Design review of a minibinder against Nematocida TIM50

A loop phenylalanine, next to a proline, gave this site on the mitochondrial import inner membrane translocase subunit TIM50 of Nematocida a hydrophobic landmark among lysines and arginines.

Target sequence: MSADRKIFVFDLNGTLLTRVKENKGEILNLMEPDGIIPGMGDLIYVRPHLDKLIEYLHSNAIEYVLWTTAMEHNGIHLMNAVEKKGMTKSLYKLYHAHSTKIEGHPFKRGKDLSVISNLVGVPVNNIFLIDDEVIKCIPSSSHIPIEEYNILKSKQDAALIKIIEVIKSHMK

Starting binder, 66 residues: VSALDDLERVIEETDEEEVNNPSEAAKRLRAAVRRFVRENSELLGATPETFRFDGDSLARALERVR

In silico complex, binder last:
């Protein structure tokens, strides 16, 4: 019963969206942004097929969590961008404060899935992290890899369609 | 507060995307690194002006001073 319950954790930057810091004028000429981070000025562009991922998750009552290693004052703008597209049923929204240090990598943070296990009451081996960086996944065995979103290849990007198929295979 | 303790606190308060952006957080981080290097310059063989500001260099310096 509880062994069948699964939680999918989604990274934001590089996975469901991208933060554009450079060449903003060029990118703006090609695409309207889905948001902006005030102060820093990063433009936010959601990944192709996010609508299809949301439809799949919600239609099948798939439980998910959103987790960014951004500080909350920056990360709320990333969360707002995916929520405006309809990704509004996450169990939790987690930020930098919930992450952990990675030894030897002072500027990176890890996502320890025991945090989710403790919040939800689901065993860690039924919790999976979709993230473009394996180093961020603790334990690494729970990682569902995805190519980092490259906005210049937006028209050819089908990574979220592939993620739907991976999630289906985990649900079987 | 030691330079090491202050630097470790500032690192913890700075997300990875802020490090390479012109921001108040990046300014605080660079200042904390400069103080840390200056106060440990003999051990590190470096000055604030010669120290490379990158993750690998900083990780090694922290290890040496800890």

At the start, binder residues I11, V19, L29, L58 and A59 gathered around the target loop bearing P106 and F107. An acidic binder loop, D15 to E18, faced polar and basic target side chains. All structures and binding effects described here were computed, and however reasonable they seem, none was measured.

1. The first mutant changed E to T at position 18, where the glutamate had rested on target M40 and hydrogen-bonded to H73 and N74. It was predicted to be a far worse binder than the starting design, which remained the running best. No reliable complex emerged; threonine was probably too short to reach those partners.

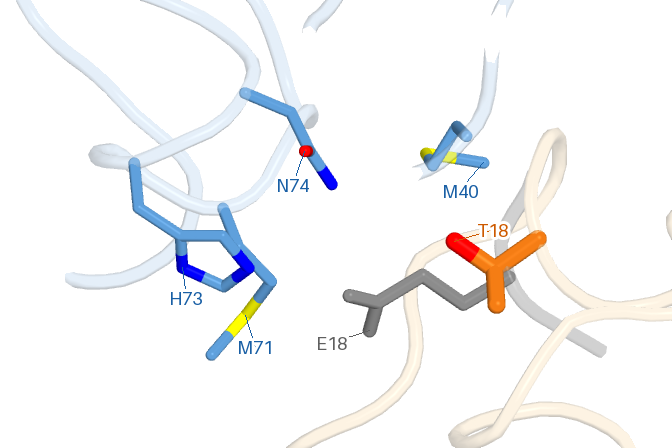
E to T at position 18 near target M40, H73 and N74, with the old side chain gray, the new one orange and target residues blue. Each close-up shows one of several predicted models, with close polar atoms joined by dashes; the discussion ignores those that don't recur across predictions.

2. D to W at position 54 replaced a loop aspartate that only grazed target F107. The modelled binder appeared to hold the target much less tightly. Its placement was uncertain, and so slight an original contact did not explain the loss.

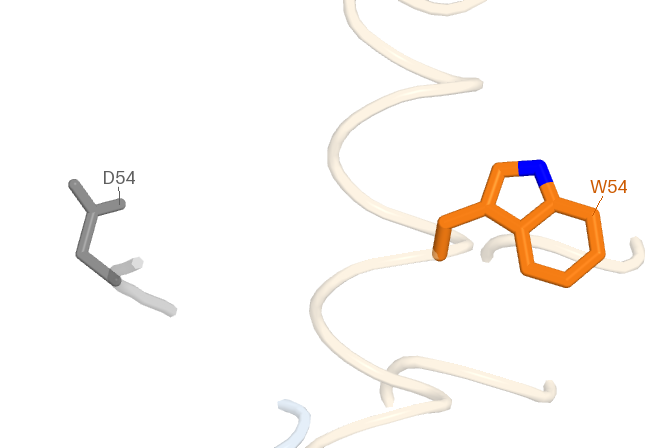
D to W at position 54, with no target residue near enough to show.

3. E to D at position 12, in helix 1, came with N to R at loop position 21. The glutamate had paired with target K101, and the asparagine had touched M40. Predicted affinity improved, making this the running best. D12 formed salt bridges with target K101 and R109, while R21 lay against target K21 and M40 and paired with D42. The added bridges may have outweighed R21's proximity to positive target R19 and K21 and the loss of E18's bond to target H73, though neither mutation was tested alone.

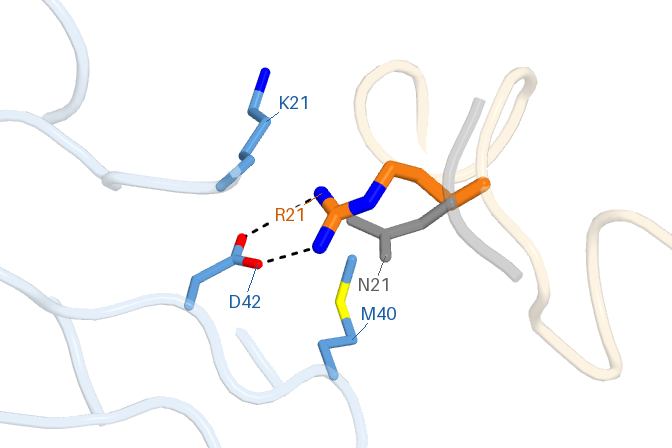
N to R at position 21, with target K21, M40 and D42.

4. L to Y at position 29 altered a helix 2 contact with target F107. Versus the running best, this was predicted to be the weaker binder. Tyrosine still met F107 and E18 regained target H73, but D15 lost its bond to target N74 and E16 its bridge to target K136. The larger ring may have shifted the acidic loop.

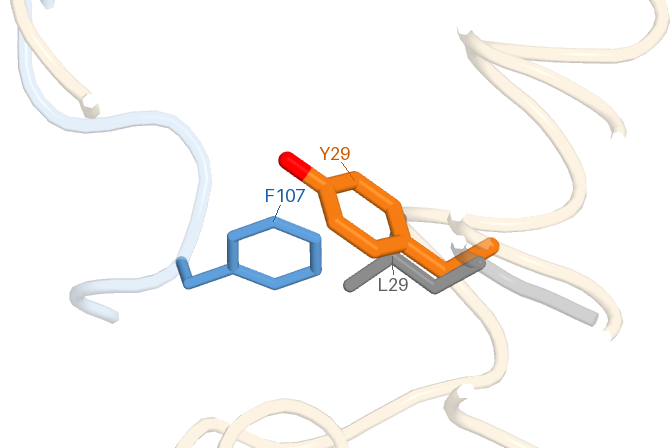
L to Y at position 29, beside target F107.

5. In helix 3, G to Y at position 55 accompanied A to F at position 59. The glycine had skimmed target P106 and F107; the alanine had sat against G104 and P106. The prediction was a steep decline from the running best. Y55 reached F107, but F59 kept only G104, and the acidic loop lost hydrogen bonds to target N74 and N13. The combined bulk probably disturbed the fit.

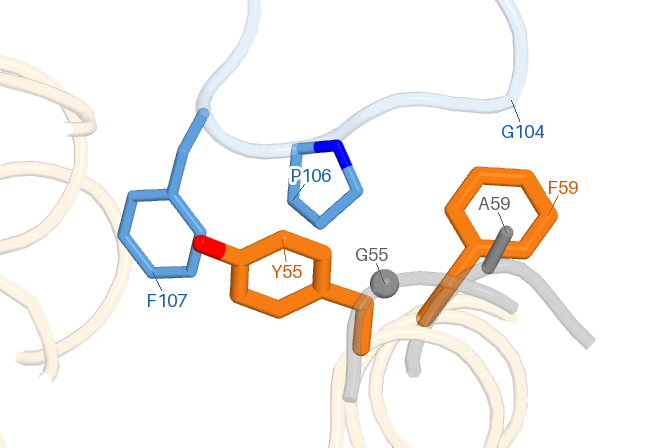
G to Y at position 55 and A to F at position 59, with target G104, P106 and F107.

6. D to I at position 15 removed an aspartate that had nestled against target A70 and M71, hydrogen-bonding to the M71 backbone and to N74. The mutant was computed to be a far worse binder than the running best. It had no dependable placement, plausibly because an isoleucine side chain cannot accept hydrogen bonds.

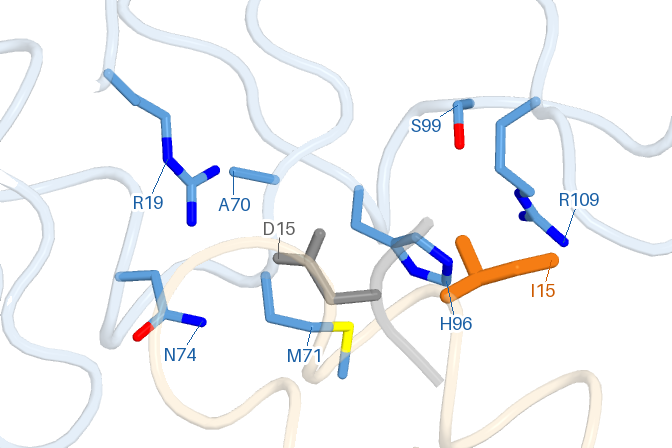
D to I at position 15, near target A70, M71 and N74.

7. E to L at position 16 was combined with R to E at position 21. E16 had bridged to target K108 and K136 despite nearby E133, and R21 to target D42. In the prediction, the binder held on far less tightly. The bound arrangement was unresolved, and either loss of charge pairing could have been responsible.

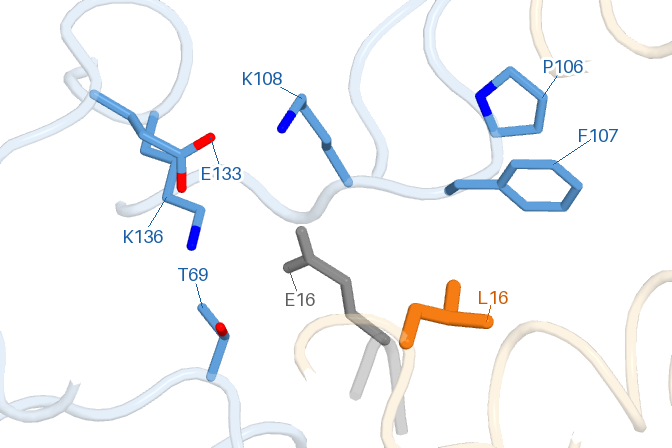
E to L at position 16, near target K108, E133 and K136.

8. T to Q at position 14 joined D to Y at position 15. The loop threonine had brushed target H96, while the aspartate had bonded to M71 and N74. Expected affinity fell sharply, and no trustworthy complex formed. Losing D15 was the likelier cause, given mutant 6, although the glutamine's effect was not isolated.

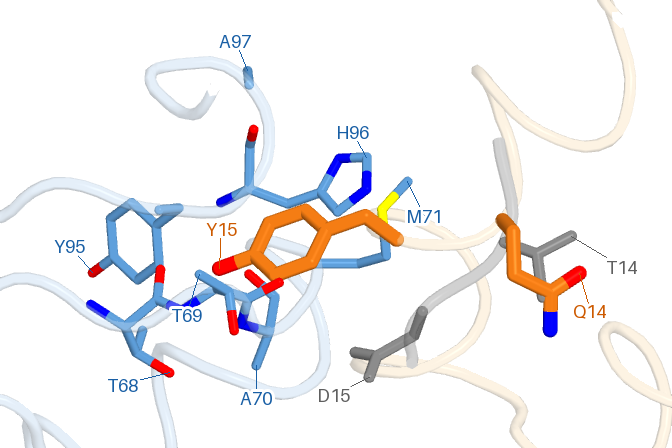
T to Q at position 14 and D to Y at position 15, near target A70, M71 and H96.

9. E to Q at position 18 was paired with A to L at position 59. E18 had contacted target M40 and N74, and A59 target G104 and P106. This was probably a weaker binder than the running best, as modelled. Q18 retained only M40 and L59 only G104, while binder L58 slipped off P106 and D15 lost target N74. Lost charge, added bulk or both could have mattered.

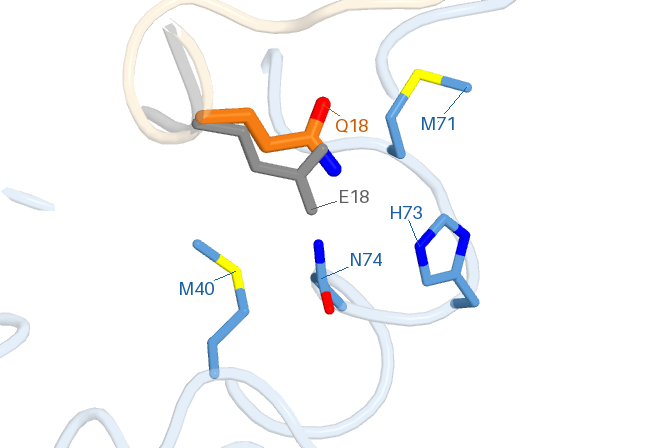
E to Q at position 18, with target M40, H73 and N74.

10. E to N at position 16 shortened and neutralized the partner of target K108 and K136. Computed affinity showed a large decline from the running best. The binder could not be placed with confidence, suggesting that those lysines needed a carboxylate within reach.

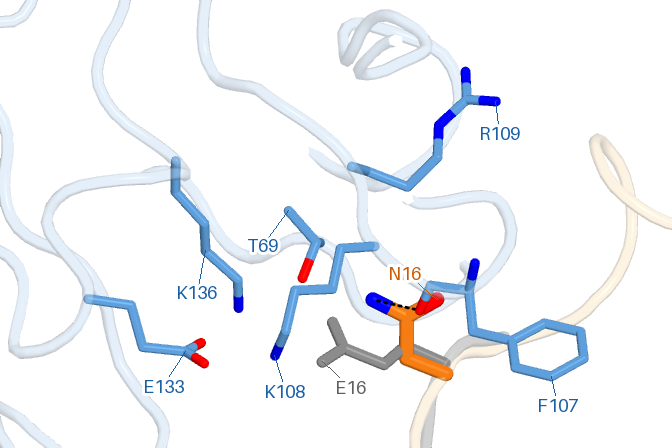
E to N at position 16, near target K108, E133 and K136.

11. E to V at position 13 changed a helix 1 residue at the fringe of target M71. The mutant was predicted to be about as good as the running best and was not kept. Valine only skimmed target M71 and H96. Binder D15 lost its bond to target N74 here too, so that loss alone seemed insufficient to explain earlier declines.

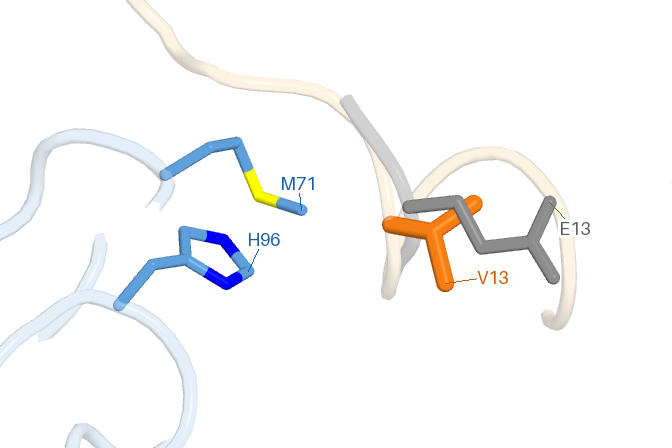
E to V at position 13, with target M71 and H96.

12. L to F at position 62 enlarged a helix 3 residue in faint contact with target P106. The modelled binder appeared to bind about as tightly, and leucine stayed. The ring remained just as peripheral, which probably accounted for the tolerance.

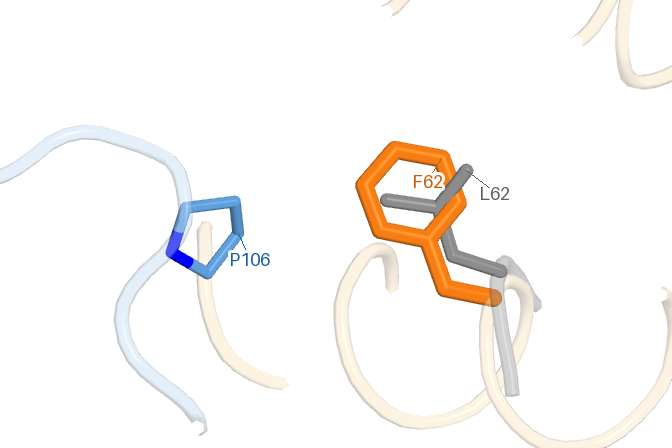
L to F at position 62, beside target P106.

13. T to L at position 14 replaced the threonine that had lightly touched target H96. Predicted affinity improved, and the mutation was carried forward. L14 hydrogen-bonded to H96 through its backbone, E18 recovered target H73, and R21 bonded to the target M40 backbone, although F53 eased away from target F107. Leucine may have helped by adjusting the loop's shape.

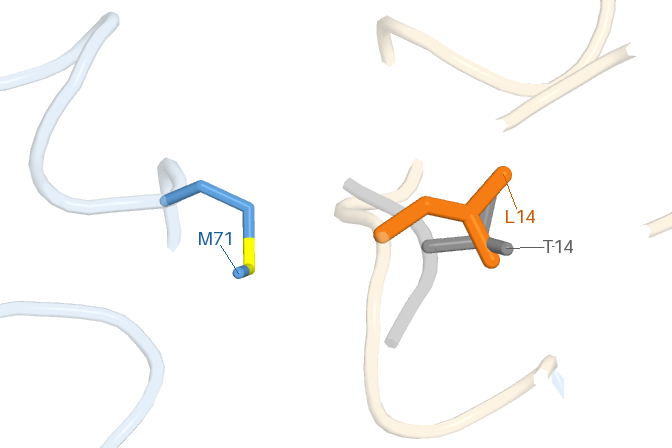
T to L at position 14, beside target M71.

14. E to G at position 16 removed a side chain that now leaned on target F107 as well as pairing with K108 and K136. Against the running best, this was expected to be much the weaker binder. No convincing complex resulted; glycine offered the lysines no charge and may also have loosened the loop.

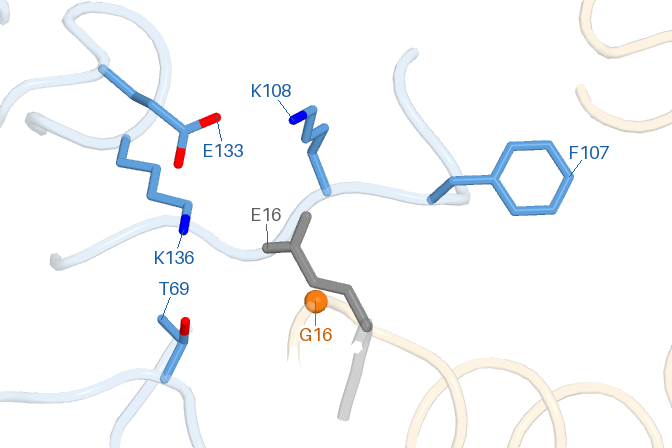
E to G at position 16, near target F107, K108 and K136.

15. E to D at position 13, marginal to target M71, came with E to S at position 16, the partner of target K108 and K136. The predicted result was a severe decline from the running best. The binding geometry was uncertain, as with every other replacement of E16, which made serine the likelier cause.

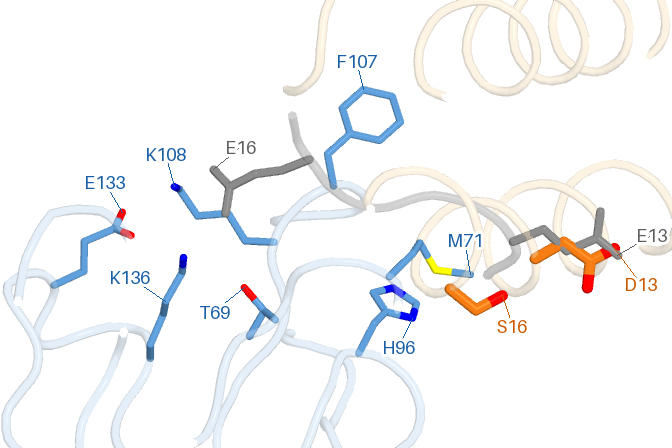
E to D at position 13 and E to S at position 16, near target M71, K108 and K136.

16. L to D at position 29 exchanged the leucine lying against target F107. The mutant was modelled as a far worse binder than the running best and lacked a reliable pose. A short, charged side chain probably suited neither the aromatic ring nor the binder's own packing.

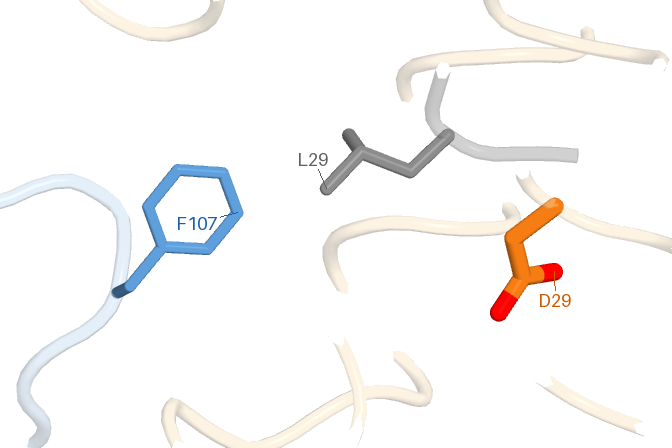
L to D at position 29, beside target F107.

17. E to D at position 17 accompanied F to L at loop position 53. E17 had touched target R19 and paired with target K21, while F53 had only grazed F107. Computed binding was tighter, and both mutations were kept. D17 formed salt bridges with target R19 as well as K21, and L53 settled against F107. Better charge pairing, closer packing or both may have contributed.

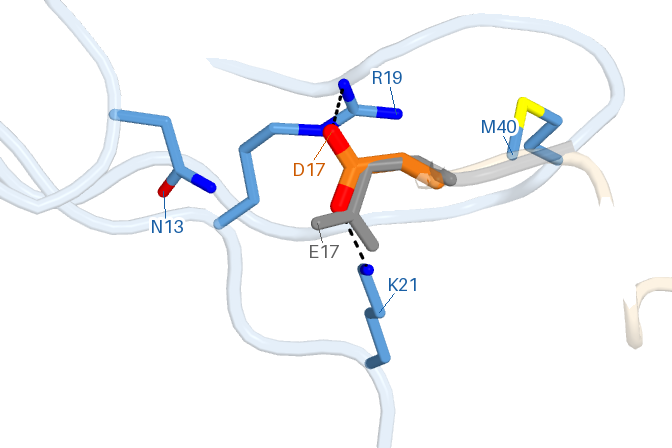
E to D at position 17, with target N13, R19, K21 and M40.

18. E to G at position 13 was combined with S to N at position 57, in helix 3. E13 had scarcely met target M71, and S57 had no lasting target contact. Predicted affinity was reduced, so the running best stood. Neither position gained a contact, and D15 lost its bond to target N74. The contacts did not settle the cause, though glycine may have destabilized helix 1.

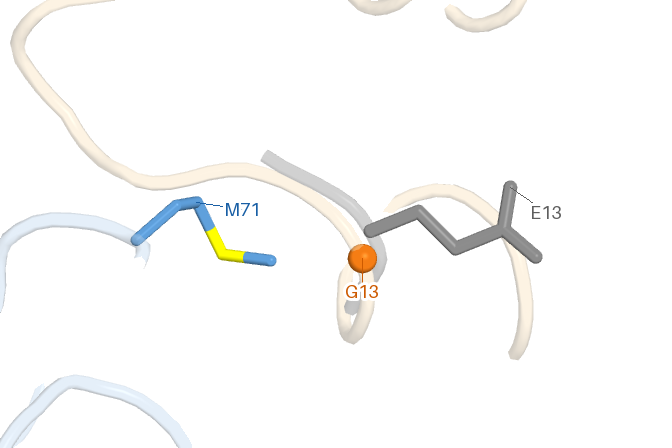
E to G at position 13, beside target M71.

The best design overall was mutant 17, predicted to bind far better than the start. It carried E to D at position 12, T to L at 14, E to D at 17, N to R at 21 and F to L at 53.

Final sequence: VSALDDLERVIDELDEDEVNRPSEAAKRLRAAVRRFVRENSELLGATPETFRLDGDSLARALERVR

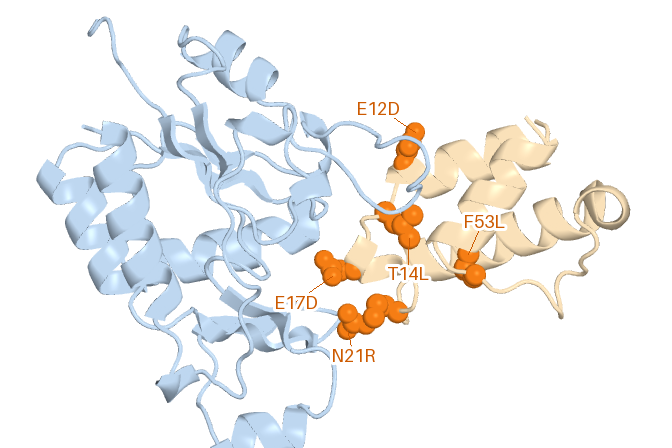
The whole final complex, with the target pale blue, the binder pale orange and side chains changed from the start as orange spheres.

The predictions favored an acidic binder loop above all: D15 at the target's M71 backbone and N74, E16 at target K108 and K136, and E18 at target H73 and N74. Every mutant that neutralized one of these fared worse. They also favored leucine at position 14, together with D12 facing target K101 and R109, D17 facing target R19 and K21, and R21 facing target D42, although those charged residues were introduced only in paired mutations.

Around target P106 and F107, the predictions favored aliphatic side chains: binder I11, V19, L29, L53, L58 and A59. Valine at position 13 and phenylalanine at 62 were tolerated without gain. The changes to avoid, on this computed evidence, were tyrosine or aspartate at 29, tryptophan at 54 and, less certainly because they came in pairs, glycine at 13 and bulky side chains at 55 and 59.